# A minibinder on the surface of thioredoxin

The surface this binder covered on bacterial thioredoxin consisted of a short helix and the loops around it. It offered a phenylalanine and a proline to lean against, backbone groups available for hydrogen bonds, and a few charged side chains. Every structure and binding effect described here was predicted by computer, not measured.

The target: MNHVQTIEAINEMKEQNDLSLLYISRTQCSVCHALLPQVEELLEEKYPSVAAVHVNADELPEIAGEYSIFTVPVMIVFAEGKEMFRKARFVPMEEFDQQLGKLKEAMEA

The starting binder, 91 residues long: SARELFESLVNRMYENLSPYPPEDARRAIKALADVLKDFRGNVYKDAYNALKKAAKRQGLDASEDLLHMLVNMYYIFKGKGLTDAFVRVFQ

Folding the sequences together gives this model.
Amino acid sequence: MNHVQTIEAINEMKEQNDLSLLYISRTQCSVCHALLPQVEELLEEKYPSVAAVHVNADELPEIAGEYSIFTVPVMIVFAEGKEMFRKARFVPMEEFDQQLGKLKEAMEA
Amino acid sequence: SARELFESLVNRMYENLSPYPPEDARRAIKALADVLKDFRGNVYKDAYNALKKAAKRQGLDASEDLLHMLVNMYYIFKGKGLTDAFVRVFQ
């Protein structure tokens, strides 16, 4: 997953892709470290058309203000640049997969 | 509106603080108000340390998870231009 350090890079991803995902973490976050490879595996296996970027909130503290981030990790999914849903803290991958799948189907109809 | 945004963010703040004892949450909110009022900085670690000190002045030895949440709240309310509103309500 591409690591970015600016709000501009996030906006470029959202504007250039039909579906995109923003993953927000911190450096010292064991849940973030454990979840990221699961998200990457899901996208690679089932959603290869979803663009994704990773931001570390320690490096870009303003991310919390821009996206109203209370805790990490957070995953935010955008369709055509618009936030459609987000998941925070501990999220079962089955629940995330189901919601992303419903969104992808809705966009293809 | 700014009022609707502030109230929405405050509601989310309480939702995120709900796992903590009510007295700890109250002390954390006061610490956040103190830091929003007096601290000026955009380095994560400096905000973390400021919040830790402010929490201790309120009698709260905040966990690392709570302190990281408070840093995020600092950037949320500051970034949305809601510092004065927060201080007025929770000081």
């Amino acid at each position: 997953m591409n690591h970015v350090q600016t709000i501009e890079a996030i906006n470029e991803m959202k504007e250039q892709n039909d579906l995109s995902l923003l993953y927000i973490s911190r450096t010292q976050c064991s849940v973030c470290h454990a979840l990221l490879p699961q998200v990457e595996e899901l996208l690679e296996e089932k959603y290869p058309s979803v663009a994704a970027v990773h931001v570390n909130a320690d490096e870009l503290p303003e991310i919390a203000g821009e996206y109203s981030i209370f805790t990490v990790p957070v995953m935010i999914v955008f369709a055509e640049g618009k936030e459609m849903f987000r998941k925070a803290r501990f999220v079962p991958m089955e629940e995330f997969d189901q919601q992303l799948g419903k969104l992808k189907e809705a966009m293809e109809a | 509106s700014a009022r609707e945004l502030f109230e929405s963010l405050v509601n989310r703040m309480y939702e995120n603080l709900s796992p903590y004892p009510p007295e700890d949450a109250r002390r954390a909110i006061k610490a956040l108000a103190d830091v929003l009022k007096d601290f000026r900085g955009n380095v994560y670690k400096d905000a973390y340390n400021a919040l830790k000190k402010a929490a201790k002045r309120q009698g709260l030895d905040a966990s690392e998870d709570l302190l990281h949440m408070l840093v995020n709240m600092y950037y949320i309310f500051k970034g949305k231009g809601l510092t004065d509103a927060f201080v007025r309500v929770f000081q």

Helix 4 of the binder supplied most of the contacts. Binder helix 1 joined it around target F70, while helix 3 placed Y44 against target D58 and P61. Each mutant made two swaps in the best design so far, so its outcome belonged to the pair.

## Around target F70

N16D/Y75S changed a binder asparagine that rested on target F70 and a tyrosine that lay against target P61. The bottom line was far poorer predicted binding, and the starting design stayed. No reliable pose emerged. A charge beside a nonpolar ring and the loss of an aromatic cover for the proline were both plausible costs.

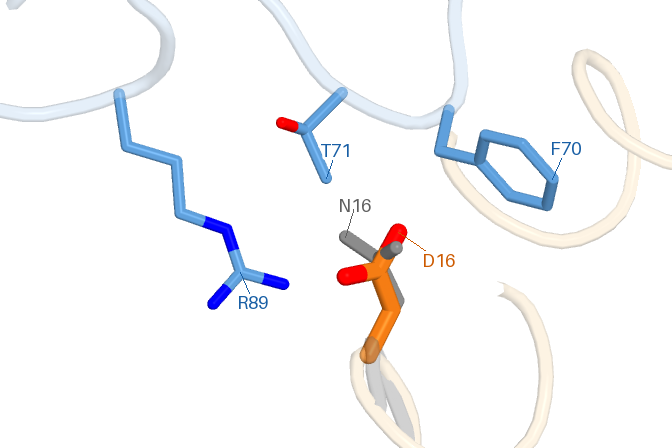
N16D overlaid on the earlier pose, with the old side chain gray, the new one orange, and target F70, T71 and R89 blue. These views use one predicted model apiece and draw its polar contacts as dashes; a bond that most other predictions lack is treated as absent in the text.

R12K/N16H altered two binder residues touching target F70. The arginine also hydrogen-bonded to the backbone of target S68 and sat near target R86, another positive charge. Predicted engagement of the target intensified greatly, making this the best design so far. Both new side chains met F70, while the S68 bond and the close approach to R86 disappeared. The shorter lysine may have eased repulsion, and the histidine ring may have suited the phenylalanine. Both swaps were carried forward.

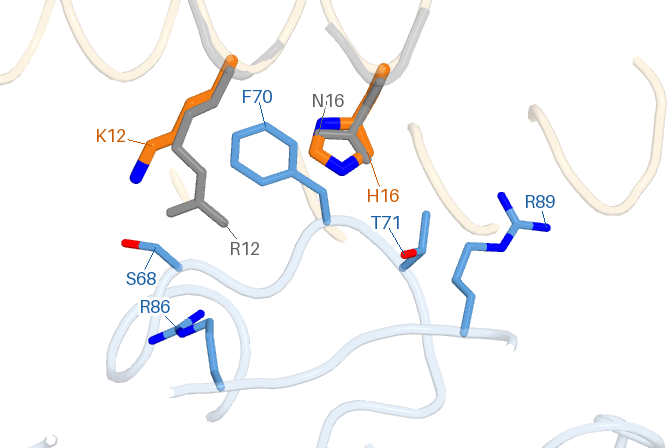
R12K and N16H with target S68, F70, T71, R86 and R89.

In D46E/N72L, binder D46 had no lasting target contact, whereas N72 touched target A64 and F70 and hydrogen-bonded to the F70 backbone. With these swaps, the binder was predicted to grip far worse, and its placement became uncertain. Leucine's side chain cannot form hydrogen bonds, so it may have left that backbone without a partner.

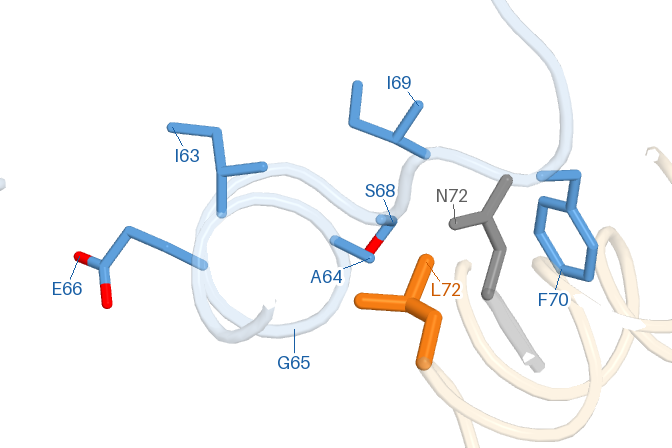
N72L overlaid on the earlier pose, near target A64, I69 and F70.

K12Y/K80T replaced two binder lysines, the first against target F70 and the second hydrogen-bonded to the backbone of target G65. The pair appeared to leave computed affinity much lower. New contacts could not be assigned with confidence. Threonine was probably too short to reach G65, and a rigid tyrosine may have fitted less easily than a flexible lysine.

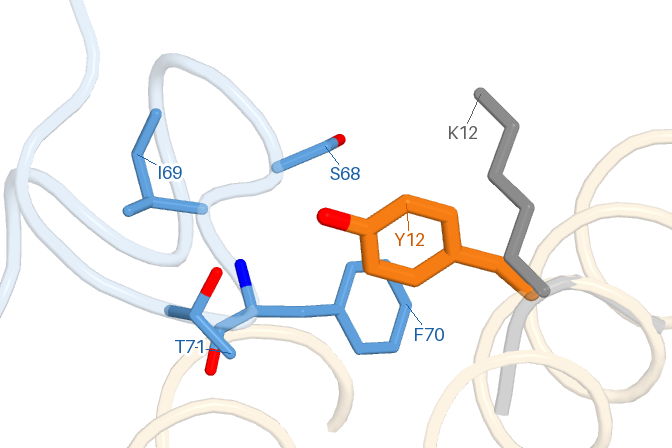
K12Y on the earlier pose, beside target S68, I69, F70 and T71.

H16F/M69F put phenylalanines where binder H16 met target F70 and binder M69 met target T71. Set against the best design so far, its predicted binding was far inferior. The model found no convincing arrangement for the complex. Two bulky rings may have crowded these adjacent target residues, however attractive extra aromatic contact looked.

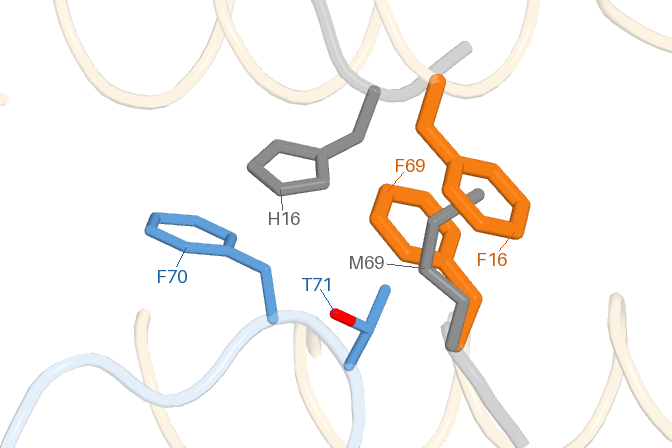
H16F and M69F with target F70 and T71.

## The patch from target R26 to P61

M13R/H68Y changed a binder methionine that only grazed target F70 and a histidine that lay against target R26 and hydrogen-bonded to it. The predicted result was much poorer binding, with no dependable pose. Tyrosine holds its polar group farther out than histidine and may have missed the bond. The new arginine might also have disturbed the packing of helix 1.

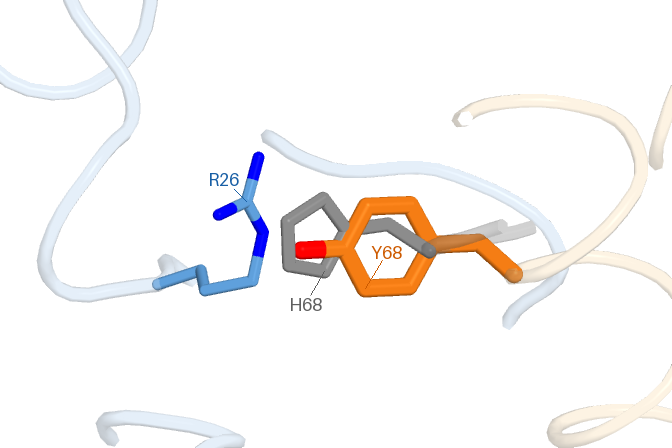
H68Y overlaid on the earlier pose, next to target R26.

Y44W/M69Q involved binder Y44, which by then touched target R26, A57, D58 and P61, and binder M69, the partner of target T71. Modelled engagement waned sharply, and the binder's position was unresolved. Tryptophan may have been too large for the tyrosine's space, while glutamine put a polar amide where methionine had offered a nonpolar surface.

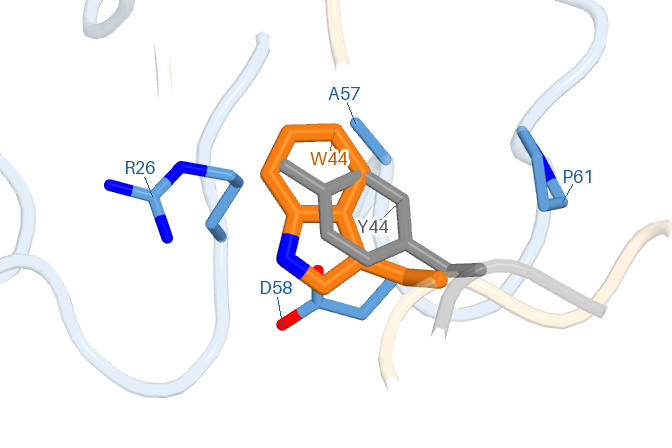
Y44W among target R26, A57, D58 and P61.

Y44R/M69Q repeated the glutamine opposite target T71, this time with arginine replacing the tyrosine that spanned target R26, A57, D58 and P61. With this pair, the binder's predicted grip was far worse. No trustworthy contacts emerged. Arginine could in principle pair with D58, but it may have been repelled by R26. The shared M69Q swap could also have explained both results.

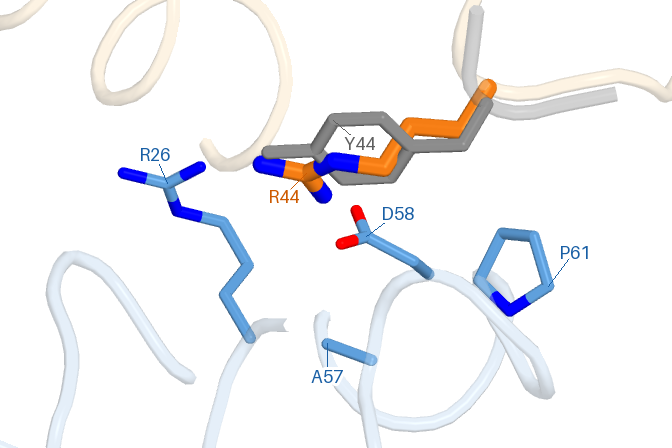
Y44R with target R26, A57, D58 and P61.

H68E/Y75V exchanged the binder histidine bonded to target R26 and the tyrosine covering target P61. These swaps seemed to leave expected affinity far lower, and no clear pose formed. Glutamate offered R26 an opposite charge, but any attraction may have been outweighed by the removal of two rings that had lain against the target.

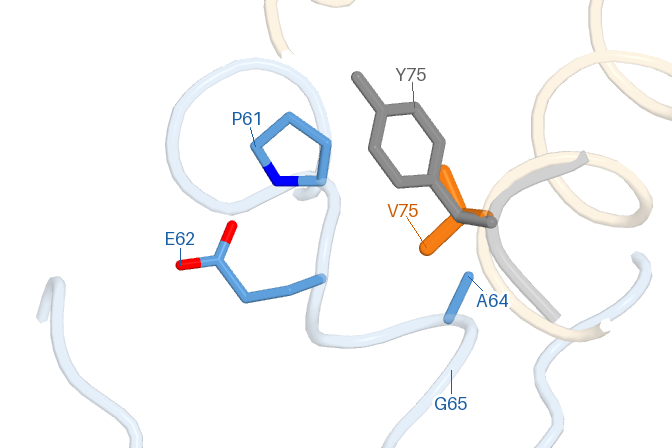
Y75V on the earlier pose, near target P61, E62, A64 and G65.

## The flanks at target F70 and P61

K12F/H16M made two of the binder's contacts with target F70 more hydrophobic. Compared with the best design so far, the mutant was far inferior in computed binding and could not be placed reliably. A nonpolar target residue need not favor nonpolar neighbors on every side. These positions may have been partly exposed to water, where lysine and histidine are comfortable.

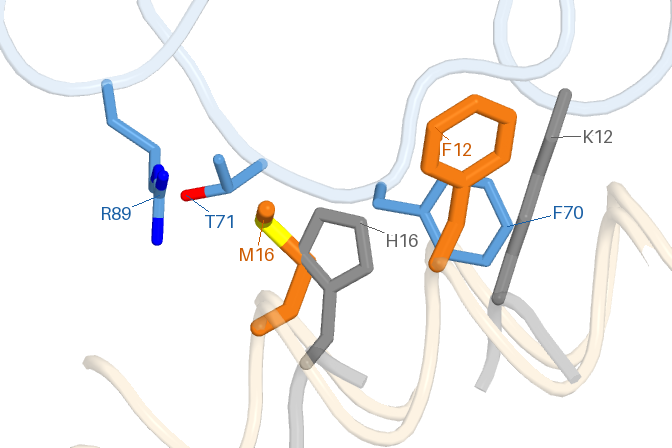
K12F and H16M near target F70, T71 and R89.

Y44R/M69E introduced charges in place of the binder tyrosine on target R26, A57, D58 and P61 and the methionine on target T71. The upshot was much poorer predicted binding, without a credible pose. Pulling charged groups out of water is costly unless they find good partners, and these may have found none.

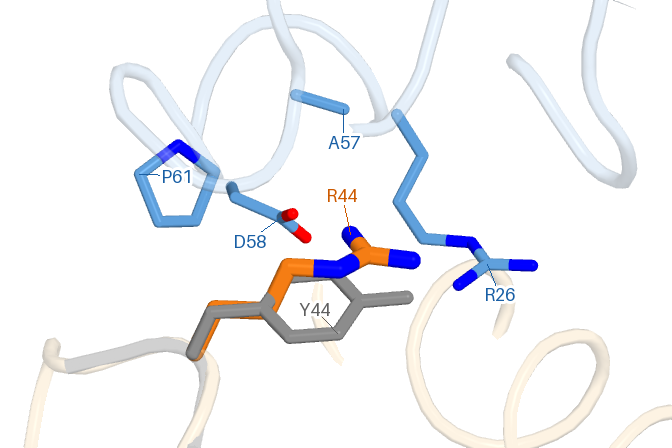
Y44R overlaid on the earlier pose, among target R26, A57, D58 and P61.

L9I/Y75F reshaped the binder leucine touching target F70 and removed the hydroxyl from the tyrosine on target P61. Predicted engagement intensified, and this became the best design so far, with both swaps kept. Binder F75 still lay against P61, I9 only brushed F70, and the unchanged binder D65 gained a salt bridge to target R89. The ring was apparently enough for the proline. A small adjustment in packing may have allowed the salt bridge, though neither swap could be credited alone.

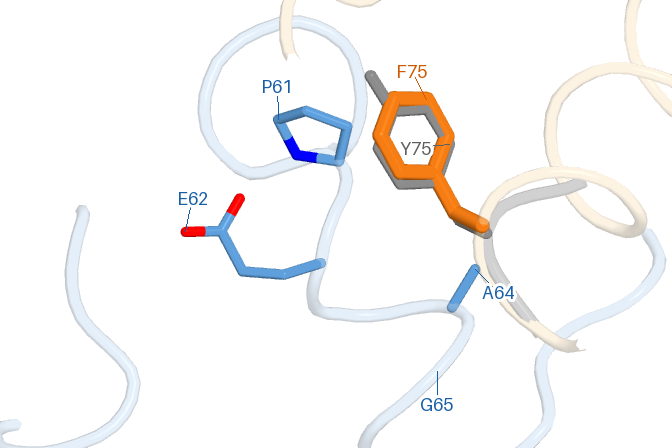
Y75F with target P61, E62, A64 and G65.

## Along binder helix 4

D65S/N72L replaced the binder aspartate paired with target R89 and the asparagine that touched target A64 and F70 and bonded to the F70 backbone. With these swaps, the binder was expected to hold the target far less well. It shifted position, neither new residue kept a steady contact, and binder M69 came away from target T71. The two polar links had probably helped to keep helix 4 aligned.

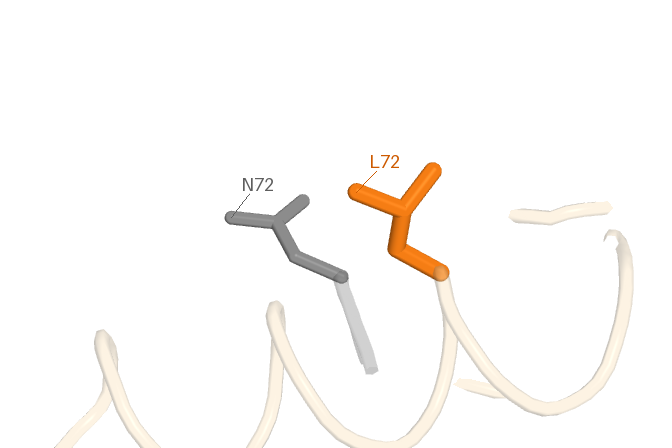
N72L with the old binder overlaid on the new pose and no target residue near enough to draw.

I9T/I76V shortened two binder isoleucines, one in glancing contact with target F70 and the other nestled against target A64, S68 and F70. The pair appeared to leave predicted affinity much lower, and the pose was uncertain. Valine is only one carbon smaller but may have opened a gap, while the polar threonine could have weakened the binder's own packing.

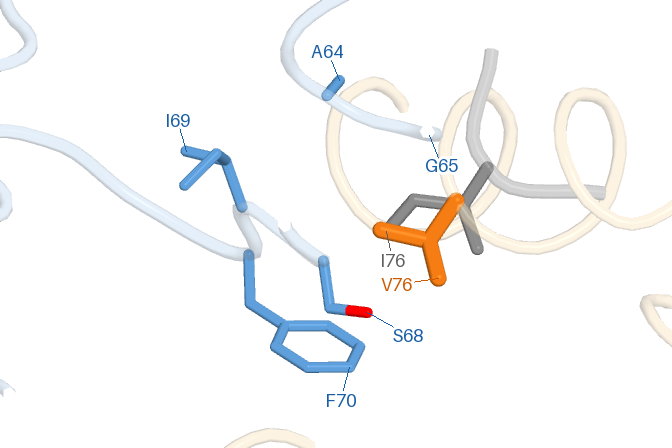
I76V with target A64, G65, S68, I69 and F70.

I76W/K80T enlarged the binder residue on target A64, S68 and F70 and shortened the one reaching the backbone of target G65. Next to the best design so far, its modelled binding was far inferior, with no well-defined complex. Tryptophan may have overfilled the space, and threonine again probably fell short of G65.

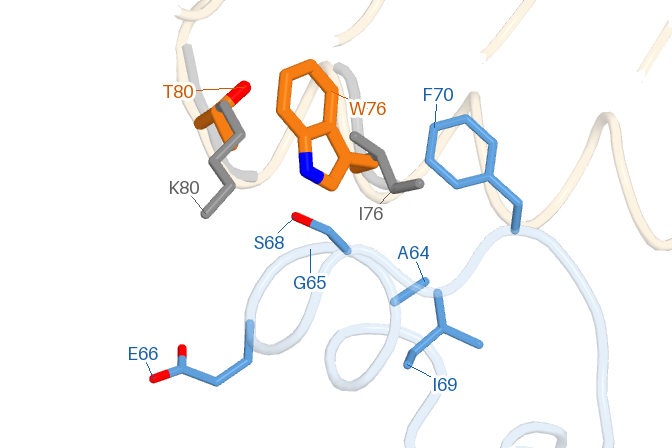
I76W and K80T on the earlier pose, near target A64, G65, S68 and F70.

Y44F/I76K took the hydroxyl from binder Y44, now against target A57, D58 and P61, and put lysine in the isoleucine's place on target A64, S68 and F70. The bottom line was a large drop in predicted binding. With no secure pose to inspect, a charge in a largely nonpolar contact was the likelier explanation, although the hydroxyl may also have mattered.

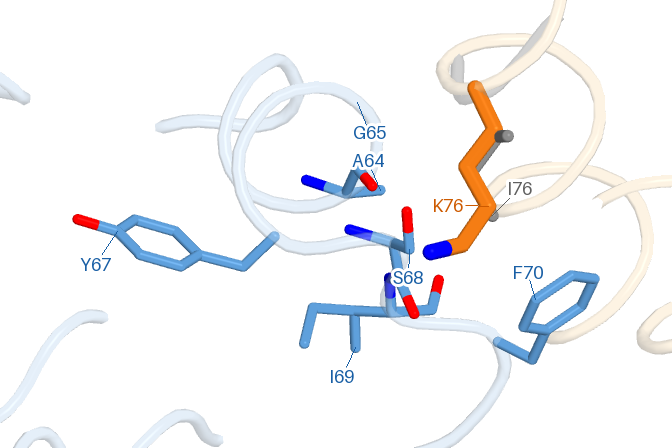
I76K overlaid on the earlier pose, beside target A64, Y67, S68 and F70.

N42T/I76R changed a binder loop residue that skimmed target P61, along with the same isoleucine on target A64, S68 and F70. Computed engagement waned steeply, leaving the contacts undetermined. Like lysine, arginine was probably too long and too polar for position 76, though a change in the loop could not be excluded.

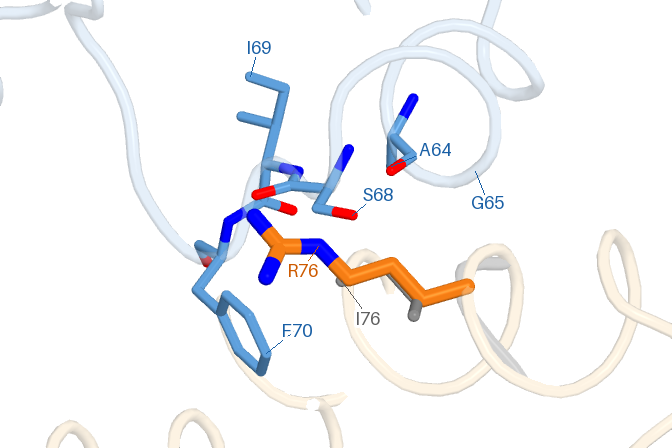
I76R on the earlier pose, with target A64, G65, S68, I69 and F70.

H68Q/I76A swapped the binder histidine bonded to target R26 and trimmed the isoleucine against target A64, S68 and F70. With this pair, the modelled grip was much weaker, and no firm placement emerged. Alanine likely left empty space. Glutamine can form hydrogen bonds, but it may not have reproduced the fit of the histidine ring.

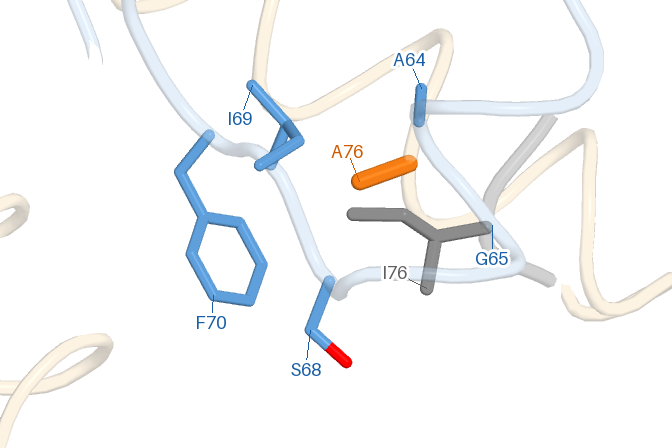
I76A beside target A64, G65, S68, I69 and F70.

N72D/M73R put charges at two binder positions touching target F70, of which N72 also met target A64 and bonded to the F70 backbone. The swaps seemed to leave predicted affinity far lower, with no reliable pose. Aspartate resembles asparagine in shape but lacks its hydrogen-bond donor, which may have broken the backbone link. Arginine may have been a poor substitute for methionine's nonpolar surface.

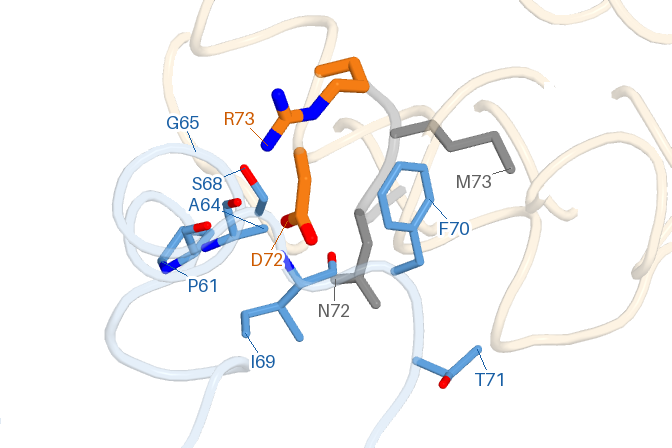
N72D and M73R overlaid on the earlier pose, near target A64, I69, F70 and T71.

## The whole interface

The best design overall carried L9I/R12K/N16H/Y75F. It was predicted to bind far better than the starting design, and its interface was modelled with confidence.

Its sequence: SARELFESIVNKMYEHLSPYPPEDARRAIKALADVLKDFRGNVYKDAYNALKKAAKRQGLDASEDLLHMLVNMYFIFKGKGLTDAFVRVFQ

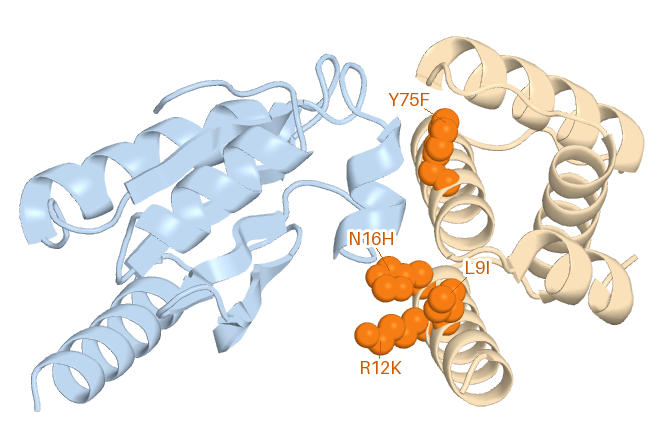
The final complex, with the target pale blue, the binder pale orange, and the side chains changed by L9I/R12K/N16H/Y75F as orange spheres.

The predictions favored a closely fitted helix 4. Its nonpolar contacts came from binder M69 on target T71, M73 on target F70, I76 against target A64, S68 and F70, and an aromatic ring at position 75 over target P61, where no hydroxyl was needed. Its polar links joined binder D65 to target R89, H68 to target R26, and N72 and K80 to the target backbone at F70 and G65. On the flanks, the preferred binder residues were lysine at 12 and histidine at 16 beside target F70, and tyrosine at 44 across target A57, D58 and P61.

Because the swaps came in pairs, what to avoid at any one position remained an inference. The predictions disfavored mutants that shrank, enlarged or charged binder I76, removed the ring at 75, replaced Y44 or either contacting methionine, or gave up a polar link on helix 4. They also went against aromatic residues at 12 and acidic or purely nonpolar ones at 16. What they favored on this thioredoxin surface was nonpolar side chains of matching size, held in register by polar groups able to reach the target's backbone and arginines.